# Minibinder interface with a halobacterial cupin

A polar pocket bordered by greasy side chains poses two chemical problems at once. A binder has to replace the hydrogen bonds that the pocket would otherwise make with water, and it has to cover the nonpolar surroundings while accommodating the charges scattered among them. The target here, a cupin type-2 domain-containing protein from Halobacteria, presents such a site to an 84-residue minibinder. All structures and binding outcomes below are computational estimates, and none has been measured.

Target sequence: MATMEKVSLDAVESRMGPASVKRALAGPLGTDNIALNHYELAPGESFGFGYHRHPDQEEVFLVQSGTATFETEDGDVRVGAGEAIRFAPGEWQRGHNEGDERVVALALGAPQEMGDTDMLRHCEECGGRTHNYVEMTANRDALVTRCAECDAETGRFT

Starting binder sequence: SLQEDLEALIELAEKIFQEMVFWTGSSMTWDDFFDKLIKFASKVSGKLLDAAEYLQEFQREHPGELSDLQMRAFAMEYLEKVAE

The two are predicted to dock like this:
Amino acid sequence: MATMEKVSLDAVESRMGPASVKRALAGPLGTDNIALNHYELAPGESFGFGYHRHPDQEEVFLVQSGTATFETEDGDVRVGAGEAIRFAPGEWQRGHNEGDERVVALALGAPQEMGDTDMLRHCEECGGRTHNYVEMTANRDALVTRCAECDAETGRFT
Amino acid sequence: SLQEDLEALIELAEKIFQEMVFWTGSSMTWDDFFDKLIKFASKVSGKLLDAAEYLQEFQREHPGELSDLQMRAFAMEYLEKVAE
Repeated sequence: MATMEKVSLDAVESRMGPASVKRALAGPLGTDNIALNHYELAPGESFGFGYHRHPDQEEVFLVQSGTATFETEDGDVRVGAGEAIRFAPGEWQRGHNEGDERVVALALGAPQEMGDTDMLRHCEECGGRTHNYVEMTANRDALVTRCAECDAETGRFT
Repeated sequence: SLQEDLEALIELAEKIFQEMVFWTGSSMTWDDFFDKLIKFASKVSGKLLDAAEYLQEFQREHPGELSDLQMRAFAMEYLEKVAE
């Protein structure tokens, strides 16, 4: 178990995903009880792969610059620099950058183990939002999201 | 059997990889990924345990040299070869 730790963001590698930058900080800092990620979203990008929920984990986003838009069960909520939003366990959410400035944000999750998850994405073939799953392409050059009803590809990420 | 243990480990690895990269609530690193594989392998196969430990050390020694997709592909191929 690590004691006090300090890490520079520059020293932490970005994870692949829909965001230009996602830096997983829990490991480098040695946190036991929280998940901690630092994000940068270019215009049009999102924090995650779709509208989703974590049944066992609460999640907080603190926006450091730019303005993120969070789709929620009660409509869209804009969160600007110096503001934070919390999603209780089981609440649906999708955070993305609808603006023309880069969003920089810190995301926290507790407990650190996120548990099972549900995700919805728009499926063109089904004509609406459906449950989706993720898989790697056969040639291993991308992650794709697919509609669980018809297996149509709904997203592709490198 | 070793083949059955390999299949279970691969399935676990796929689930953990998706968790690591896919969800905003996940803050896992490759070190966390391999710790979980090591924990599973330690219960089922010394051969698979040795492989998982090798992969973790490889990743620790070569930070940033492989993309996440490349690291996943290397890990899966290595595990499969060890079980041949």

In the starting model, the binder loop from W23 to S27 reaches into a pocket that includes target N37, H52 and E59. Binder helices 1 and 4 lie against the adjoining surface, around target R15, M16, V134 and M136. Each candidate makes one change to the working design, meaning the best binder up to that point, and is compared with it.

## The pocket loop and the flanking helices

G25→L puts a branched side chain on a binder loop residue whose backbone hydrogen-bonds to target Q57 and E59. The candidate scores far below the starting design. No reliable bound arrangement emerges, so its contacts cannot be read. Glycine probably suits this spot because space is tight, or because the loop needs backbone angles that other residues adopt poorly.

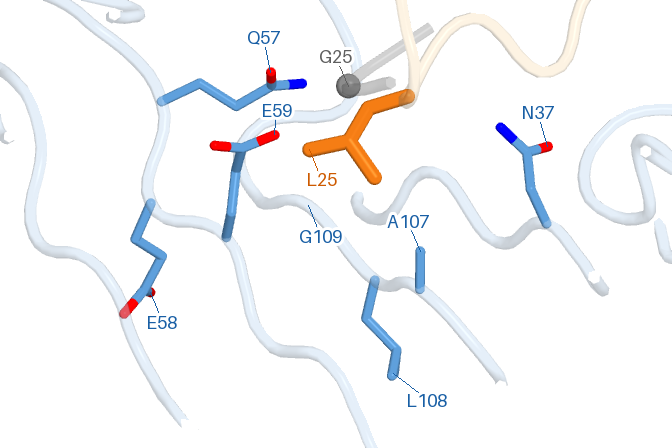
G25→L is shown near target N37, Q57 and E59, with the old side chain in gray, the new one in orange and target residues in blue. The close-ups each come from a single predicted structure, whose polar contacts are dashed; the text counts only contacts that most of the models share.

D68→Q replaces an aspartate on binder helix 4 that lies against target R15 and M16, forming a salt bridge with the arginine and a hydrogen bond to the methionine's backbone. The modelled interaction gets much weaker, and the binder's placement becomes uncertain. Glutamine can still accept a hydrogen bond, but it is neutral and longer, so it likely gives up both the charge pairing and the close fit.

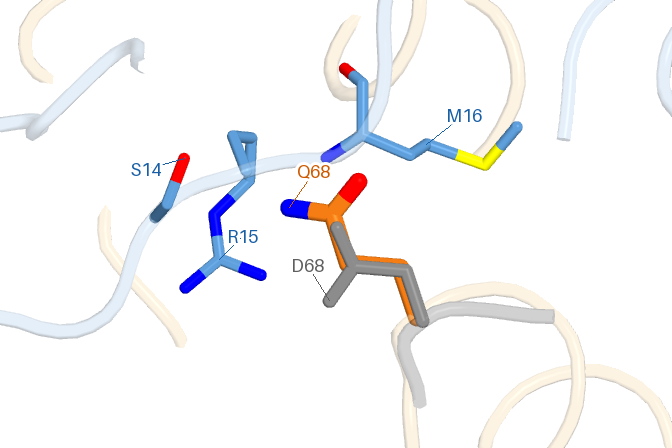
D68→Q is laid onto the earlier design's pose, beside target S14, R15 and M16.

F22→I alters the end of binder helix 1, where the phenylalanine rests against target F49, M119, V134 and T145. This candidate outperforms the starting design in silico by a wide margin and becomes the working design. Isoleucine keeps only target F49 and V134, but the adjacent loop gains contacts: binder W23 meets target D118, binder T24 hydrogen-bonds to target H54, and binder S26 touches target M114. Binder E19 also no longer sits close to the like charge of target E113, although binder G25 loses its bond to target E59. A compact side chain may let the loop settle more favorably, even though it touches less of the target itself.

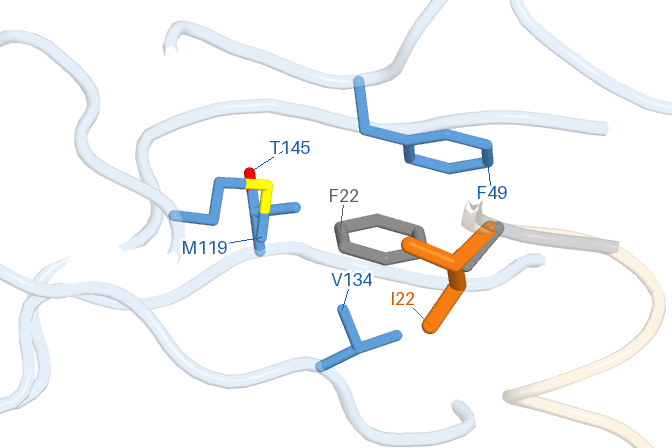
F22→I is shown among target F49, M119, V134 and T145.

## The surface around target R15 and M16

L69→H changes a leucine on binder helix 4 that nestles against target M16, M136 and T158. The result scores far below the working design, and the model cannot place it with confidence. Methionines offer a largely nonpolar surface, so a histidine ring here would probably shed water without finding good partners for its nitrogens.

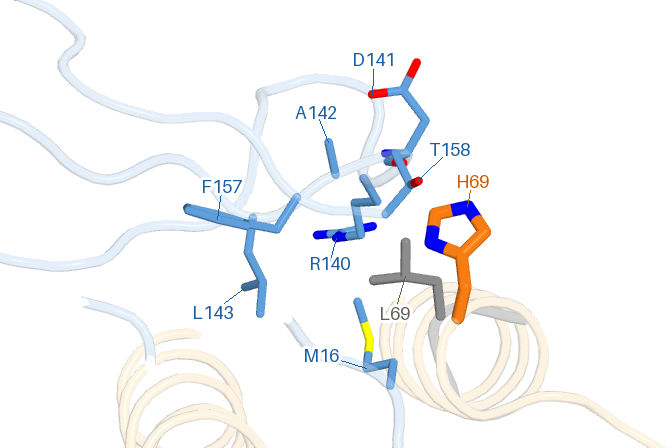
L69→H appears with target M16, R140, D141, A142, L143 and T158.

M20→W enlarges a residue on binder helix 1 that leans on target R15. In silico, the candidate underperforms severely and has no dependable docked position. Tryptophan often stacks well against arginine, but only if the ring has room to lie at the right angle. The flexible methionine may fit a space that a rigid indole cannot.

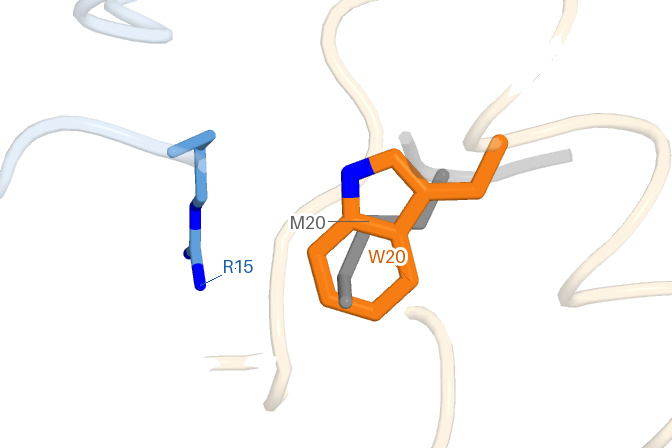
M20→W is drawn next to target R15.

D68→V puts a small hydrophobic residue in place of the binder aspartate that pairs with target R15 and bonds to the backbone of target M16. The modelled interaction weakens sharply, leaving no trustworthy complex to inspect. Valine can make neither polar contact. Together with the glutamine result, this suggests that the carboxylate matters here.

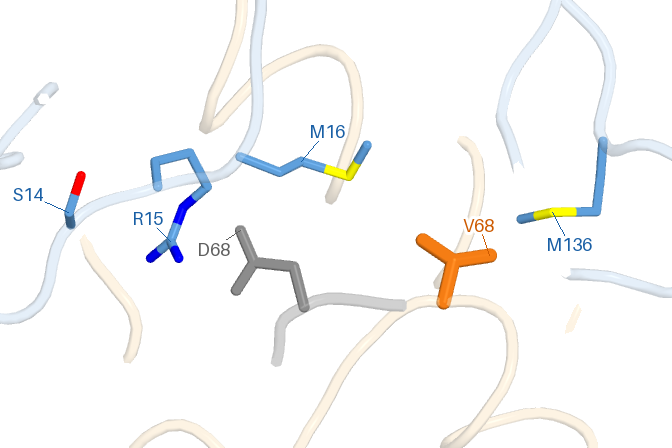
D68→V is overlaid on the earlier design's pose, with target S14, R15, M16 and M136.

## The rim at target E113 and M114

E19→Y exchanges a glutamate on binder helix 1, in contact with target M114, for an aromatic residue. This candidate scores far below the working design. Tyrosine still touches target M114, which gains a contact with binder I16 and loses one with binder S26. The ring may disturb the seating of the loop, but these small shifts do not explain so large a drop.

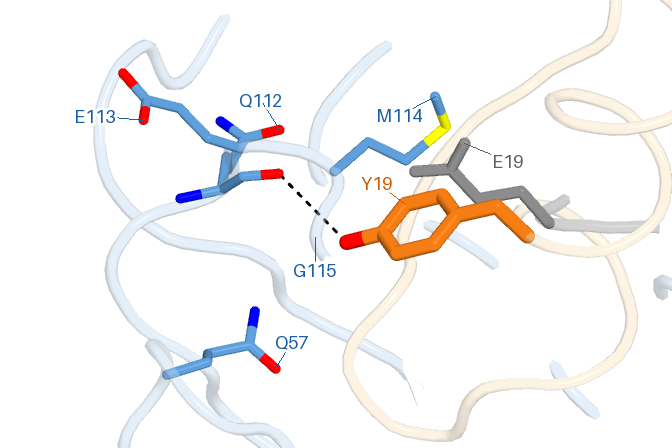
E19→Y is shown with target Q57, Q112, E113, M114 and G115.

M28→R introduces a positive charge at a binder loop position that only grazes target R15 and A24. The modelled interaction becomes much weaker. The arginine does form a salt bridge with target E113, while binder T24 picks up target Y39 and binder G25 regains its bond to target E59. However, binder W23 loses its hydrogen bond to target T117 and its contact with target D118, and binder V21 parts from target R15. An added salt bridge apparently does not make up for the rearrangement that comes with it.

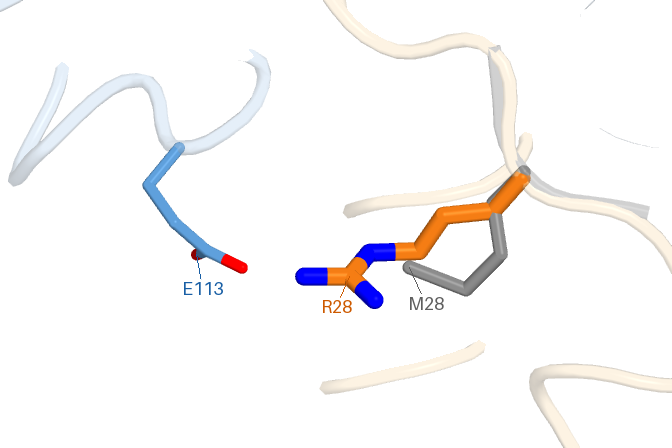
M28→R is drawn with target E113.

## The pocket and its entrance

T24→N changes a binder loop residue that hydrogen-bonds to target H52, H54 and E59, sits against target F47, and bonds through its backbone to target N37. The candidate underperforms heavily in silico. Asparagine makes only glancing contact with the target, at residues including K22, N37, Y39 and F47, and the threonine's hydrogen bonds are gone. Helix 1 contacts shift as well, with binder Q18 leaving target V134 and binder F17 trading target L143 for M136. The longer, planar amide probably cannot fit where the hydroxyl does, despite being polar too.

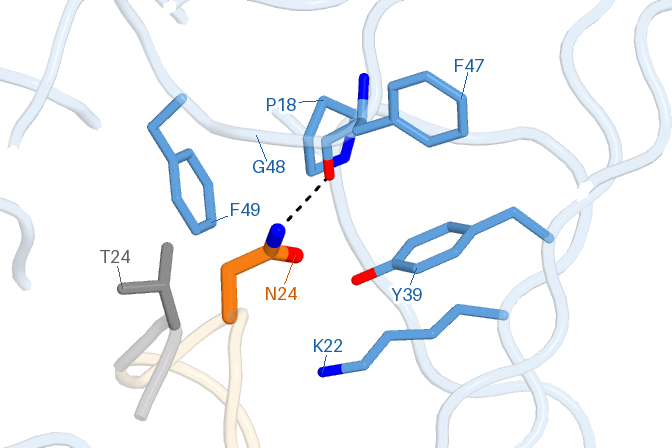
T24→N is shown with the old binder laid onto the new pose, near target K22, Y39, F47, G48 and F49.

S26→I adds nonpolar bulk to a binder residue that touches target M114 and makes backbone hydrogen bonds to target K22 and N37. It scores far below the working design, and its position on the target is unresolved. Those bonds require the main chain to approach closely, which a larger, branched side chain would plausibly prevent.

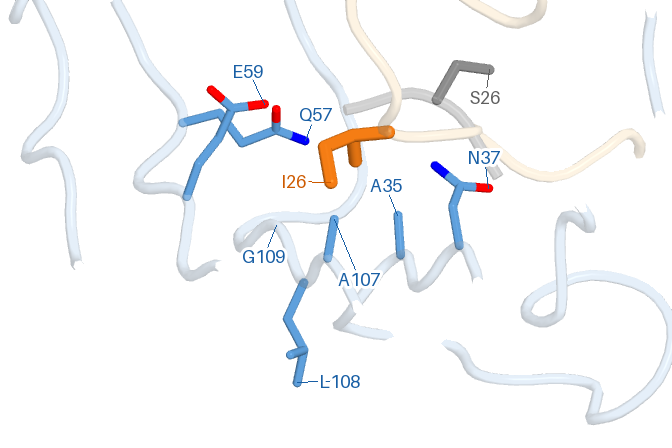
S26→I appears among target A35, N37, Q57, E59 and L108.

I22→M places a flexible, unbranched chain where the binder's isoleucine meets target F49 and V134. The modelled interaction gets far weaker. Methionine keeps target V134 but exchanges F49 for M119, and hydrogen bonds disappear between binder W23 and target T117 and between binder T24 and target H54. Both phenylalanine and methionine reach target M119, and both rank far behind isoleucine. This suggests that a short, branched shape counts for more here than hydrophobicity alone.

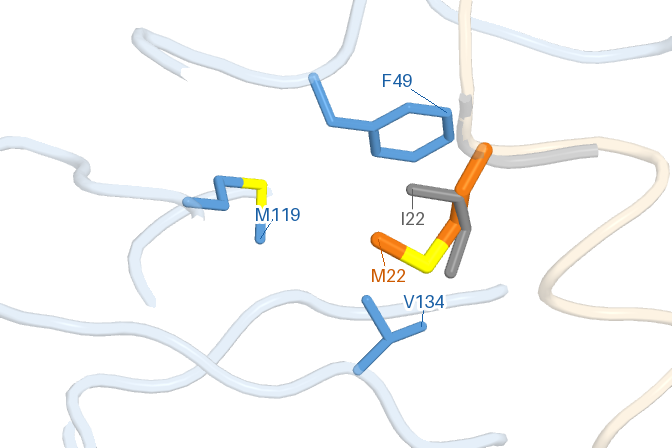
I22→M is shown beside target F49, M119 and V134.

T24→S removes a methyl group from the binder threonine that contacts target F47 and hydrogen-bonds to target N37, H52, H54 and E59. In silico the candidate underperforms by a large margin, with no convincing bound geometry. Since serine retains the hydroxyl, the methyl probably contributes by filling space and holding that hydroxyl in position. Neither serine nor asparagine offers this combination.

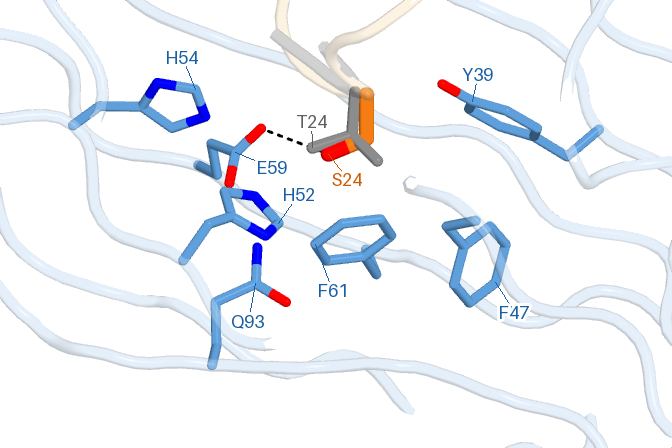
T24→S is drawn with target Y39, F47, H52, H54, E59 and F61.

## Helix 4 and the adjacent face of helix 1

R72→Y replaces an arginine on binder helix 4 that lies on target M136, close to the like charge of target R140. The modelled interaction gets stronger, and this candidate becomes the working design, carrying both I22 and Y72. Tyrosine rests against target M136 and R140. Nearby, binder E14 gains a hydrogen bond to the backbone of target M136, binder F17 contacts that same methionine, and binder A73 reaches target R140. The loop gives up some contacts, including those of binder W23 and T24 with target H54. Relief of charge repulsion is a likely reason for the net gain.

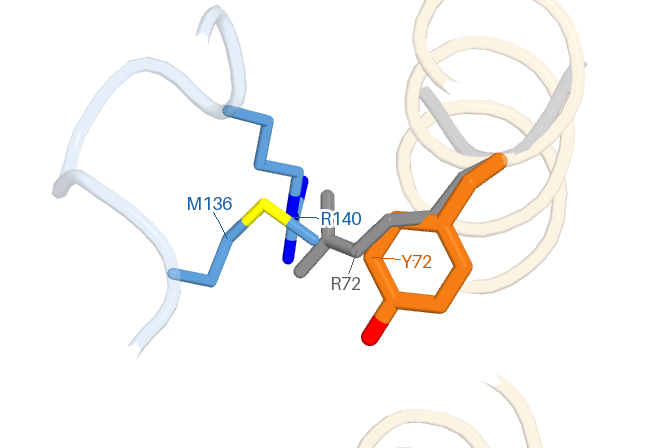
R72→Y is shown with target M136 and R140.

D68→E lengthens by one methylene the binder side chain that engages target R15 and M16, while preserving its charge. The candidate scores below the working design. Glutamate retains the packing, the salt bridge and the bond to the target backbone, so the contacts offer no clear explanation. Keeping the carboxylate may be why the loss is smaller than with glutamine or valine, while the extra length could cost some precision of fit.

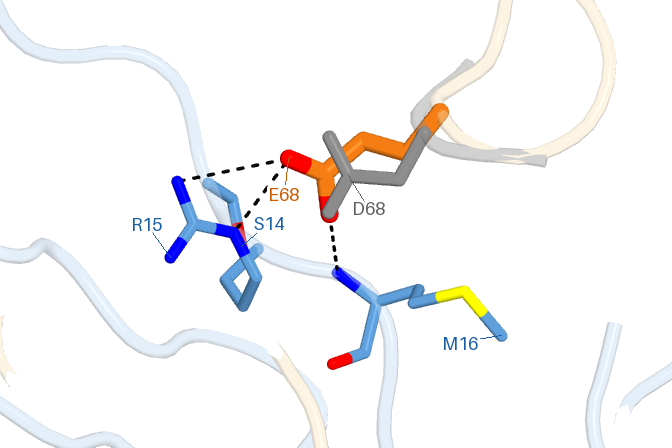
D68→E appears beside target S14, R15 and M16.

V21→F puts an aromatic ring on binder helix 1, where valine touches target R15 and M16. This change underperforms in silico. Phenylalanine contacts the same residues, and binder S27 regains a contact with target L36, so no lost interaction accounts for the result. The ring may simply crowd a space that valine already fills.

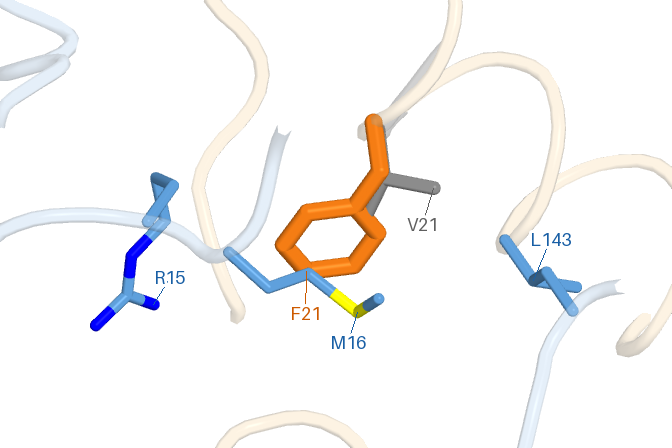
V21→F is drawn with target R15, M16 and L143.

Y72→T substitutes a small polar residue for the binder tyrosine lying against target M136 and R140. The candidate scores about level with the working design, which keeps its tyrosine. Threonine only brushes target M136, while binder M76 gains contact with that methionine and binder L69 shifts from it to target D141. Because two very different neutral residues perform alike, the earlier gain probably owes more to removing arginine than to adding a ring.

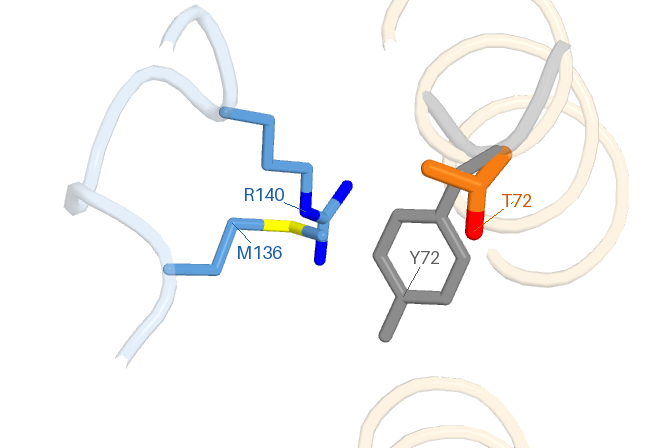
Y72→T is shown next to target M136 and R140.

D68→R reverses the charge of the binder residue that forms a salt bridge with target R15 and accepts a hydrogen bond from the backbone of target M16. The modelled interaction is far weaker, and no credible placement results. Arginine would be expected to repel target R15 and cannot serve as the acceptor. All the variants at this position are consistent with a preference for a short, negatively charged side chain.

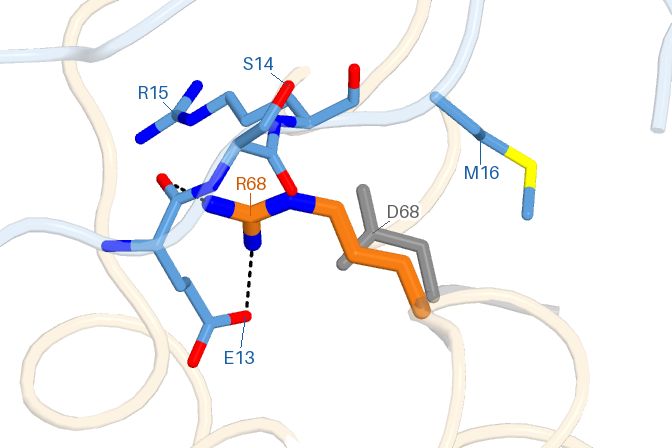
D68→R appears with target E13, S14, R15 and M16.

L69→Y brings a large aromatic side chain to the binder position that now contacts target M16, M136, A142 and T158. It scores far below the working design. Tyrosine keeps target M136 and A142 and hydrogen-bonds to the backbone of target D141, but it loses target M16 and T158, and binder A73 separates from target R140. As with histidine, a flat ring bearing a polar group seems a poor match for a hollow that suits leucine.

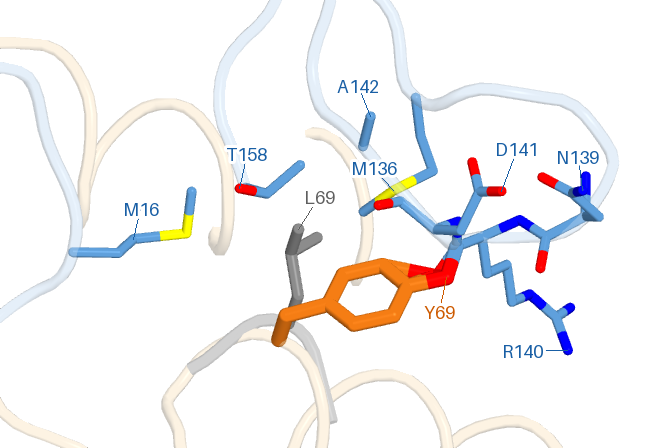
L69→Y is drawn among target M16, M136, R140, D141, A142 and T158.

## The whole interface

The best design overall is F22→I/R72→Y. It scores far above the starting design, and its interface is predicted with confidence.

Final binder sequence: SLQEDLEALIELAEKIFQEMVIWTGSSMTWDDFFDKLIKFASKVSGKLLDAAEYLQEFQREHPGELSDLQMYAFAMEYLEKVAE

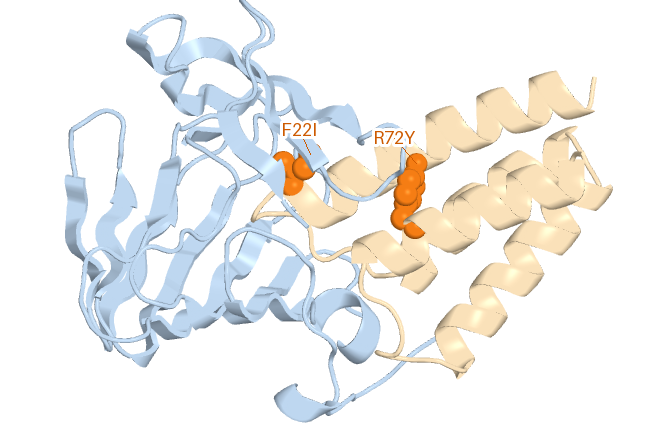
The final complex is shown with the target in pale blue, the binder in pale orange and the side chains changed by F22→I/R72→Y as orange spheres.

In the pocket, the predictions favor a closely fitted binder loop with threonine at 24, glycine at 25 and a small residue such as serine at 26. Together these hydrogen-bond to target K22, N37, H52, Q57 and E59, largely through the binder backbone. Binder W23 and S27 also make extensive contacts, although no candidate tests them. At the entrance, the preferred residue at binder position 22 is a compact, branched isoleucine against target F49 and V134.

Outside the pocket, the models favor aspartate at binder position 68 for target R15 and the M16 backbone, and an aliphatic leucine at 69 between target M16 and M136. Binder position 72 does better with an uncharged side chain beside target R140, with tyrosine and threonine about equal.

The predictions argue against added bulk at binder positions 25 and 26, aromatic replacements at 19 through 22 or at 69, and arginine at 28, 68 or 72. Even conservative changes at 24 and 68 lower predicted binding, and a new salt bridge or hydrogen bond is no assurance of a gain when existing contacts are lost along with it.